Q: How does this starting nanobody sit on its target, a Parcubacteria protein containing the N-terminal domain of the ATP synthase F1 delta/epsilon subunit?

Target: MKLNIYSLKNVLYHGDATAVNCKTTSGEITVLDHHQPLISVLPKGVIKVTDAEQKDRYFEVASGFLEVRDKNEMRMLVEEQ

Starting binder: EVQLVESGGGLVQPGGSLRLSCAASGFTFSDYWMSWVRQAPGKGLEWIGRIVYVGFALYNPSLKSLVTISRDNSKNTLYLQMNSLRAEDTATYYCARDNIDDFDEDLGEESLDYWGQGTTVTVSS

A: All structures and outcomes here are computed predictions, untested by experiment. Numbering runs sequentially along each chain. The binder's Trp33, Val52, Tyr53 and Phe56 surround the target's strand residue Phe65, while framework residues cover target Leu8 and CDR3 reaches target Tyr6 and Arg69. Edited residues always belong to the binder, and their contact partners to the target.

Q: Is the candidate with serine in place of Asp106 worth pursuing for binding?

A: This CDR3 aspartate grazes Val11. No, predicted binding is worse. Serine brushes Lys9 and Val11, which hardly explains the loss.

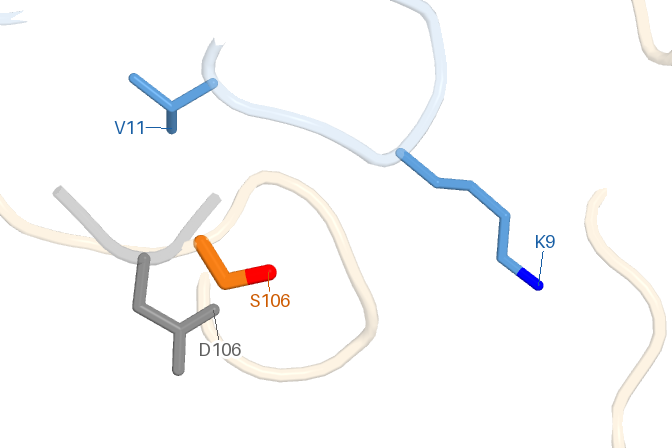
Serine in place of Asp106 near Lys9 and Val11, with the old side chain gray, the new orange and target residues blue. Here and below, any dashes link polar atoms that lie close in one sampled model; some don't hold up in repeat predictions, and the text doesn't count them.

Q: Which direction does binding move with that serine plus leucine in place of Ile100?

A: Ile100, in CDR3, skims Arg75. Predicted binding moves downward. Leucine gets no closer, and binder Tyr53 leaves Phe65.

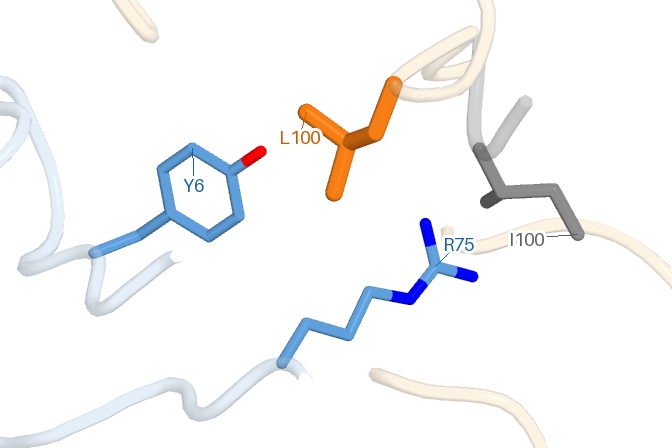
Leucine in place of Ile100, near target Tyr6 and Arg75.

Q: Do aspartates in place of Ser30 and Asn99, phenylalanine in place of Tyr53 and leucine in place of Ile100 weaken or strengthen association?

A: Only Tyr53, in CDR2, has firm contacts, touching Phe65 and hydrogen-bonding to Glu67 and Arg75. They are predicted to do neither. Phenylalanine loses those bonds but reaches Ile39, perhaps compensating.

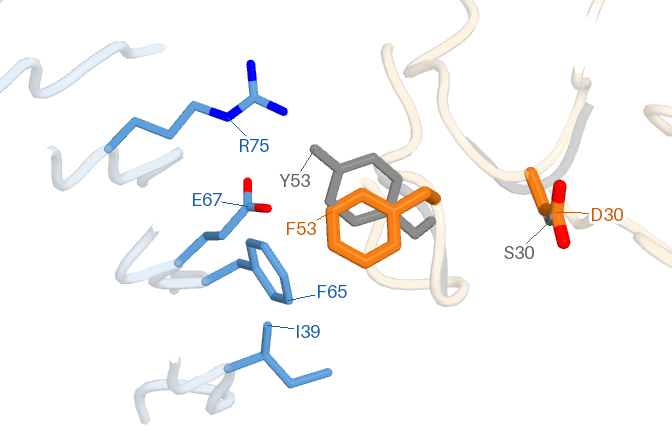
Phenylalanine in place of Tyr53 and aspartate in place of Ser30, with target Phe65 and Glu67.

Q: Is it worth combining phenylalanine in place of Trp33, leucine in place of Ile100, glycine in place of Glu105 and serine in place of Asp106?

A: Trp33, in CDR1, rests against Phe65, Arg75 and Leu77; Glu105 touches His14. Yes, predicted binding improves, and this becomes the parent sequence. Phe33 keeps the same partners, positions 105 and 106 disengage, and Leu100 meets Tyr6 and Leu77, its backbone hydrogen-bonding to Arg75. The leucine and serine pair does not help by itself, so the smaller ring or flexible glycine may let CDR3 settle.

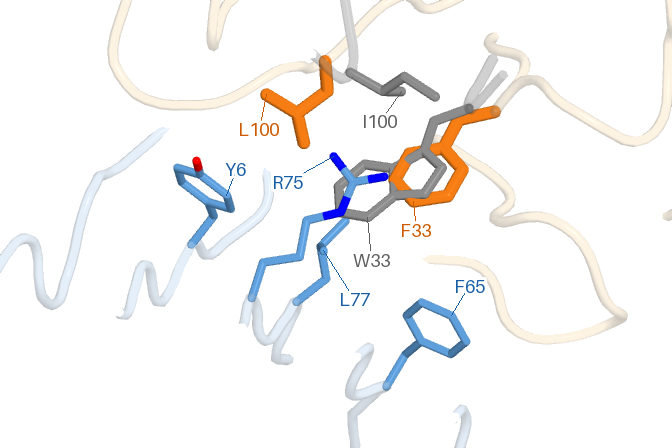
Phenylalanine in place of Trp33 and leucine in place of Ile100, with target Tyr6, Phe65 and Arg75.

Q: Where does binding go with proline in place of Asp102?

A: This CDR3 aspartate forms a salt bridge with Arg69. Modelled binding falls. Proline touches Tyr6 and Arg75 and makes a backbone hydrogen bond to Asn4, apparently too little to replace the charge.

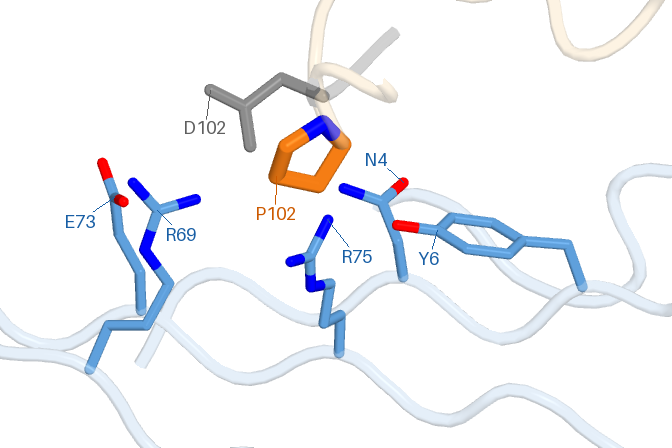
Proline in place of Asp102, near target Arg69 and Arg75.

Q: Do tryptophan in place of Phe33 and phenylalanine in place of Tyr53 weaken or strengthen association?

A: Both old rings touch Phe65, and Tyr53 bonds to Glu67 and Arg75. They weaken it, by prediction. Tryptophan trades Phe65 for Tyr6, and the tyrosine's hydrogen bonds vanish; either could matter.

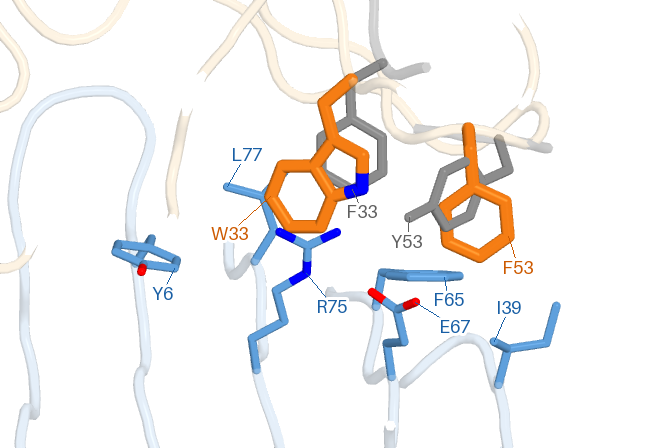
Tryptophan in place of Phe33 and phenylalanine in place of Tyr53, with target Phe65 and Glu67.

Q: Is asparagine in place of Phe33, with phenylalanine in place of Leu107, worth pursuing?

A: Phe33 covers Phe65, Arg75 and Leu77; Leu107, in CDR3, meets Tyr6, Asn10 and Val11. No, predicted binding is far worse. Phe107 adds Lys9, but Asn33 merely grazes Arg75, possibly leaving hydrophobic surface uncovered.

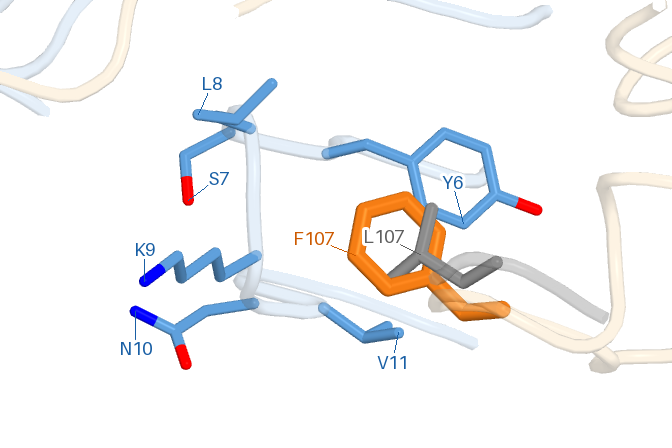
Phenylalanine in place of Leu107, beside target Tyr6 through Val11.

Q: Which way does binding move with valine in place of both Arg50 and Phe56, glutamate in place of Tyr53 and asparagine in place of Asp101?

A: Arg50 brushes Leu8, both rings flank Phe65, and Asp101 pairs with Arg69. Predicted binding drops sharply, with no reliable placement. Losing two rings and putting an acid near target Glu67 are plausible causes.

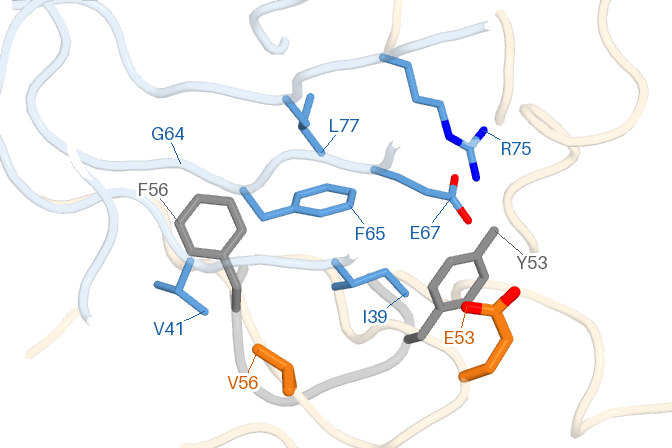
Glutamate in place of Tyr53 and valine in place of Phe56, with target Phe65 and Glu67.

Q: Do glutamate in place of Asp101 and phenylalanine in place of Leu107 weaken or strengthen association?

A: Asp101 pairs with Arg69; Leu107 lies against Tyr6, Asn10 and Val11. They greatly weaken modelled association. The salt bridge survives, but Phe107 turns toward Leu8 and Leu77, perhaps displacing binder Leu58 and Leu100, which both lose contacts.

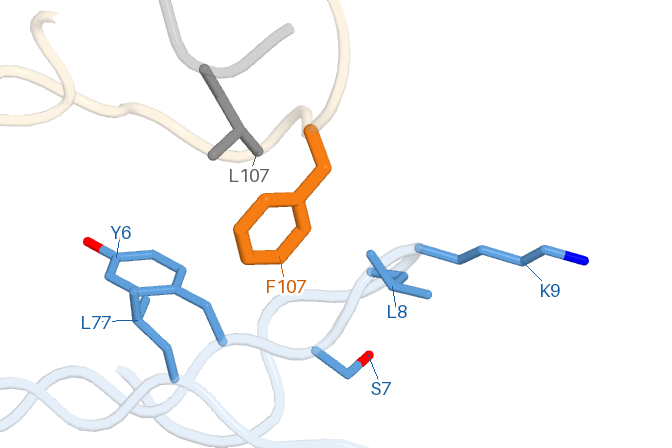
Phenylalanine in place of Leu107 near target Leu8 and Leu77, the old binder overlaid on the new pose.

Q: Is aspartate in place of Leu100 worth pursuing?

A: Leu100 nestles against Tyr6 and Leu77. No, predicted binding is much worse, and the pose is uncertain. Burying a charge on that hydrophobic patch is probably costly.

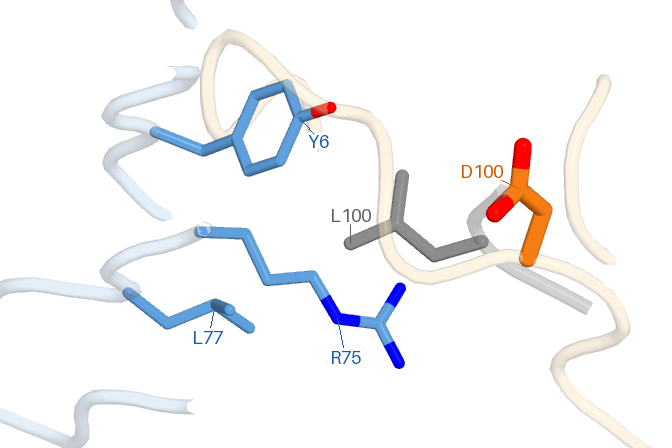
Aspartate in place of Leu100, overlaid on the earlier pose near target Tyr6 and Leu77.

Q: Where does binding go with phenylalanine in place of Tyr53, alanine in place of Phe56, isoleucine in place of Leu100 and serine in place of Phe103?

A: Tyr53 and Phe56 flank Phe65, Leu100 meets Tyr6, and Phe103 skims Asn4 and His14. Computed binding falls steeply, leaving no dependable pose. Removing the Phe56 ring may contribute, though no edit is isolated.

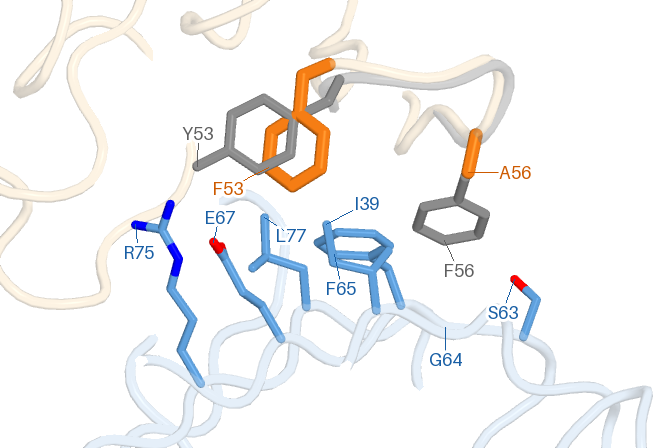
Phenylalanine in place of Tyr53 and alanine in place of Phe56, overlaid on the earlier pose around target Phe65.

Q: Does phenylalanine in place of Leu58 weaken or strengthen association?

A: This CDR2 leucine fits among Leu8, Leu77, Val78 and Glu79. It is predicted to weaken it greatly. The ring leaves Leu8 and Glu79 for Gly64 and Phe65, suggesting it is too bulky for leucine's niche.

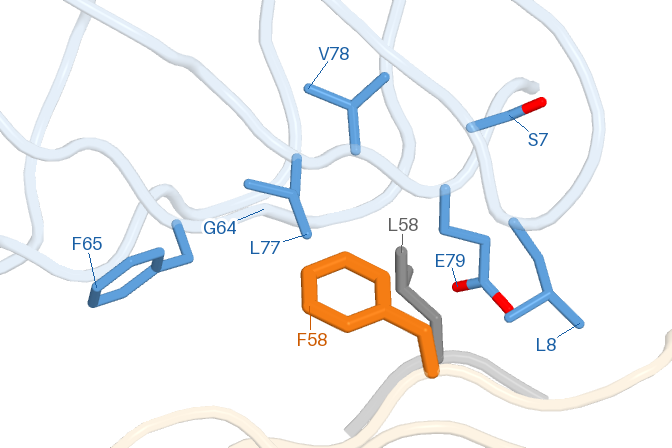
Phenylalanine in place of Leu58, with target Leu8, Phe65 and Leu77.

Q: Is isoleucine in place of Val52, with tryptophan in place of Leu100, worth pursuing?

A: Val52, in CDR2, touches Phe65; Leu100 touches Tyr6 and Leu77. No, expected binding is far worse. Both keep their partners, but binder Tyr53 loses Glu67 and binder Leu107 loses Tyr6, possibly through crowding.

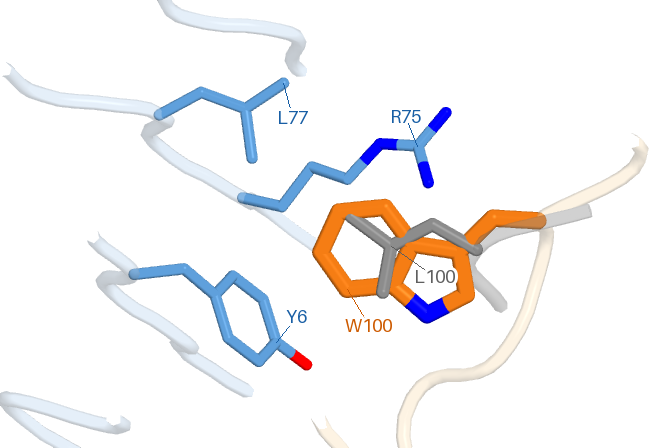
Tryptophan in place of Leu100, with target Tyr6, Arg75 and Leu77.

Q: Which direction does binding move with isoleucine in place of Val52 alone?

A: Valine's partner is Phe65. Predicted binding moves far downward. Isoleucine still touches Phe65, so the contacts offer no explanation; space may be tight.

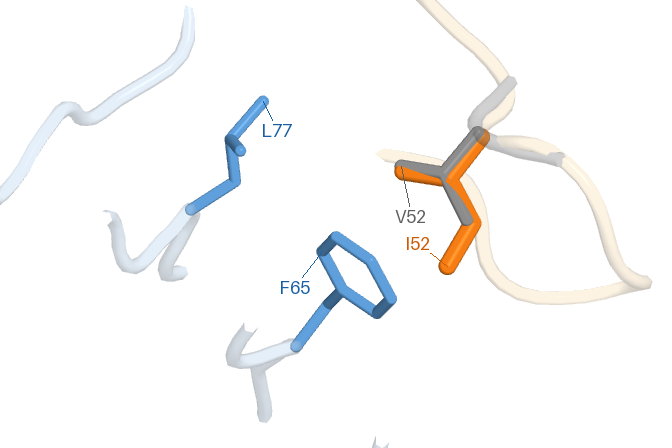
Isoleucine in place of Val52, with target Phe65 and Leu77.

Q: Does glutamine in place of Phe103 weaken or strengthen association?

A: This CDR3 ring only brushes Asn4 and His14. The edit strengthens predicted association and joins the parent sequence. Glutamine hydrogen-bonds to Glu73, probably suiting this polar edge better than an underused hydrophobic ring.

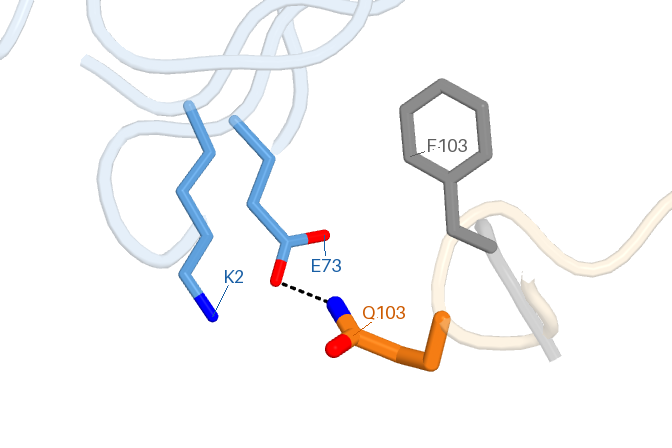
Glutamine in place of Phe103 near target Lys2 and Glu73, the old binder overlaid on the new pose.

Q: Is histidine in place of Phe56, with threonine in place of Leu58, worth pursuing?

A: Phe56 lies across Ser63, Gly64 and Phe65; Leu58 spans Leu8 and Leu77. No, modelled binding is far worse, without a trustworthy pose. Smaller, more polar residues likely cover this surface poorly.

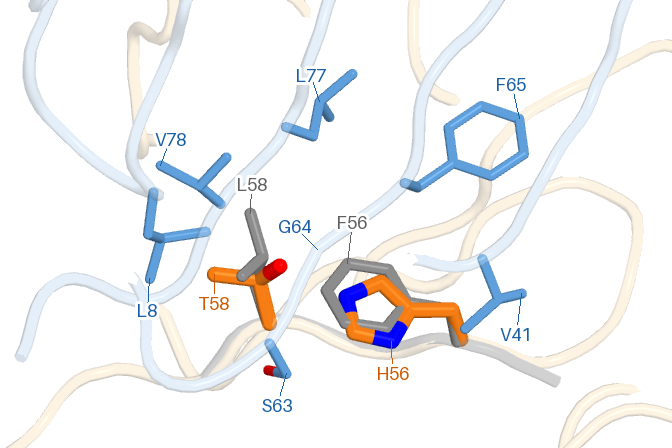
Histidine in place of Phe56 and threonine in place of Leu58, overlaid on the earlier pose near target Phe65 and Leu77.

Q: Where does binding go with glutamate in place of Arg50, methionine in place of Phe56, serine in place of Asp102 and tyrosine in place of Leu107?

A: Arg50 grazes Leu77, Phe56 covers Gly64, Asp102 now bridges Arg69 and Arg75, and Leu107 meets Tyr6. Predicted binding drops sharply. The binder shifts, Met56 reaches Val41, Tyr107 only skims Val11 and Ser102 disengages. The lost salt bridges are one likely cause.

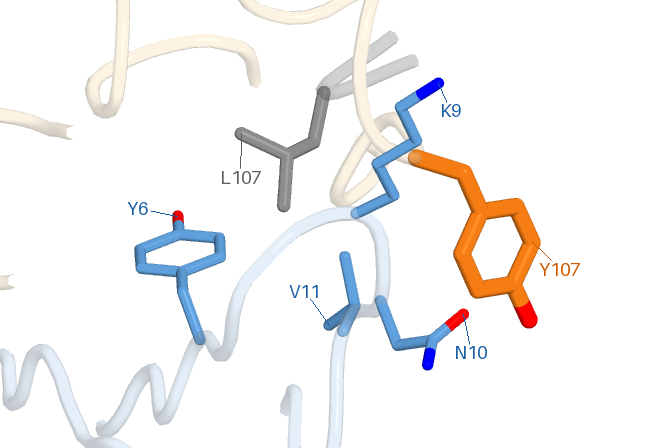
Tyrosine in place of Leu107, near target Tyr6 and Val11.

Q: Do serine in place of Leu107 and leucine in place of Glu109 weaken or strengthen association?

A: Leu107 touches Tyr6 and the Lys9 to Val11 loop; Glu109 has no lasting partner. They strengthen it in the prediction, and both enter the parent sequence. Serine keeps Tyr6 and Asn10 and hydrogen-bonds to Leu8's backbone. That may explain the gain, although Leu109, which stays off the target, could help indirectly.

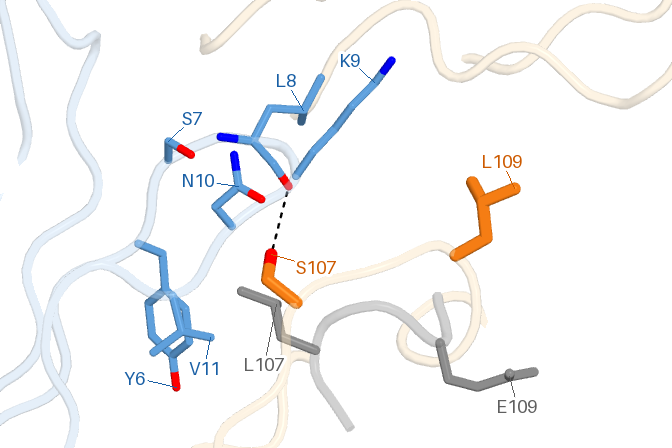
Serine in place of Leu107 and leucine in place of Glu109, with target Tyr6 through Val11.

Q: Is threonine in place of Asp102 worth pursuing?

A: Asp102 pairs with Arg69 and Arg75 and hydrogen-bonds to Asn4 and Tyr6. No, predicted binding is far worse. Threonine makes only a backbone bond to Tyr6 and the binder moves, suggesting the charge anchors CDR3.

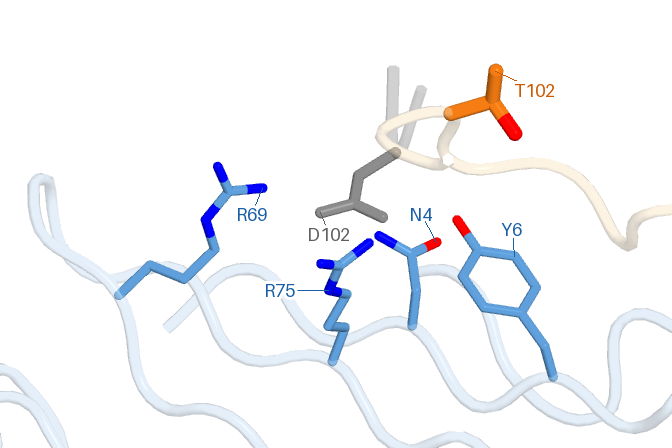
Threonine in place of Asp102, with target Tyr6, Arg69 and Arg75.

Q: Which candidate is best overall?

A: The one carrying Phe33, Leu100, Gln103, Gly105, Ser106, Ser107 and Leu109. Its interface is confidently modelled, and it is predicted to bind far better than the start.

Final binder: EVQLVESGGGLVQPGGSLRLSCAASGFTFSDYFMSWVRQAPGKGLEWIGRIVYVGFALYNPSLKSLVTISRDNSKNTLYLQMNSLRAEDTATYYCARDNLDDQDGSSGLESLDYWGQGTTVTVSS

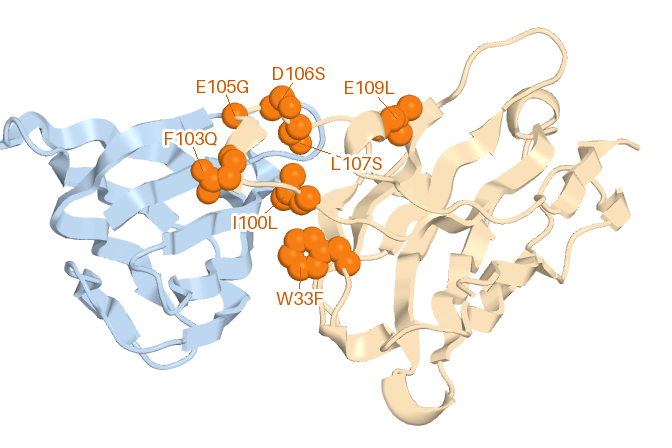
The final complex, with the target pale blue, the binder pale orange and changed side chains as orange spheres.

Q: What does this target want from a binder?

A: The predictions favor closely fitted hydrophobic cover over the target's strands: binder Phe33, Val52, Tyr53 and Phe56 around Phe65, Leu58 between Leu8 and Leu77, and Leu100 against Tyr6. Around that core they favor polar partners: binder Asp102 for Arg69 and Arg75, glutamine at 103, and probably serine at 107 for the loop backbone. They argue against extra bulk at binder positions 52 and 58, a negative charge at 100, and removing the acid at 102. Rings at 107 and replacements for Phe56 also fare badly, though those appear only alongside other edits.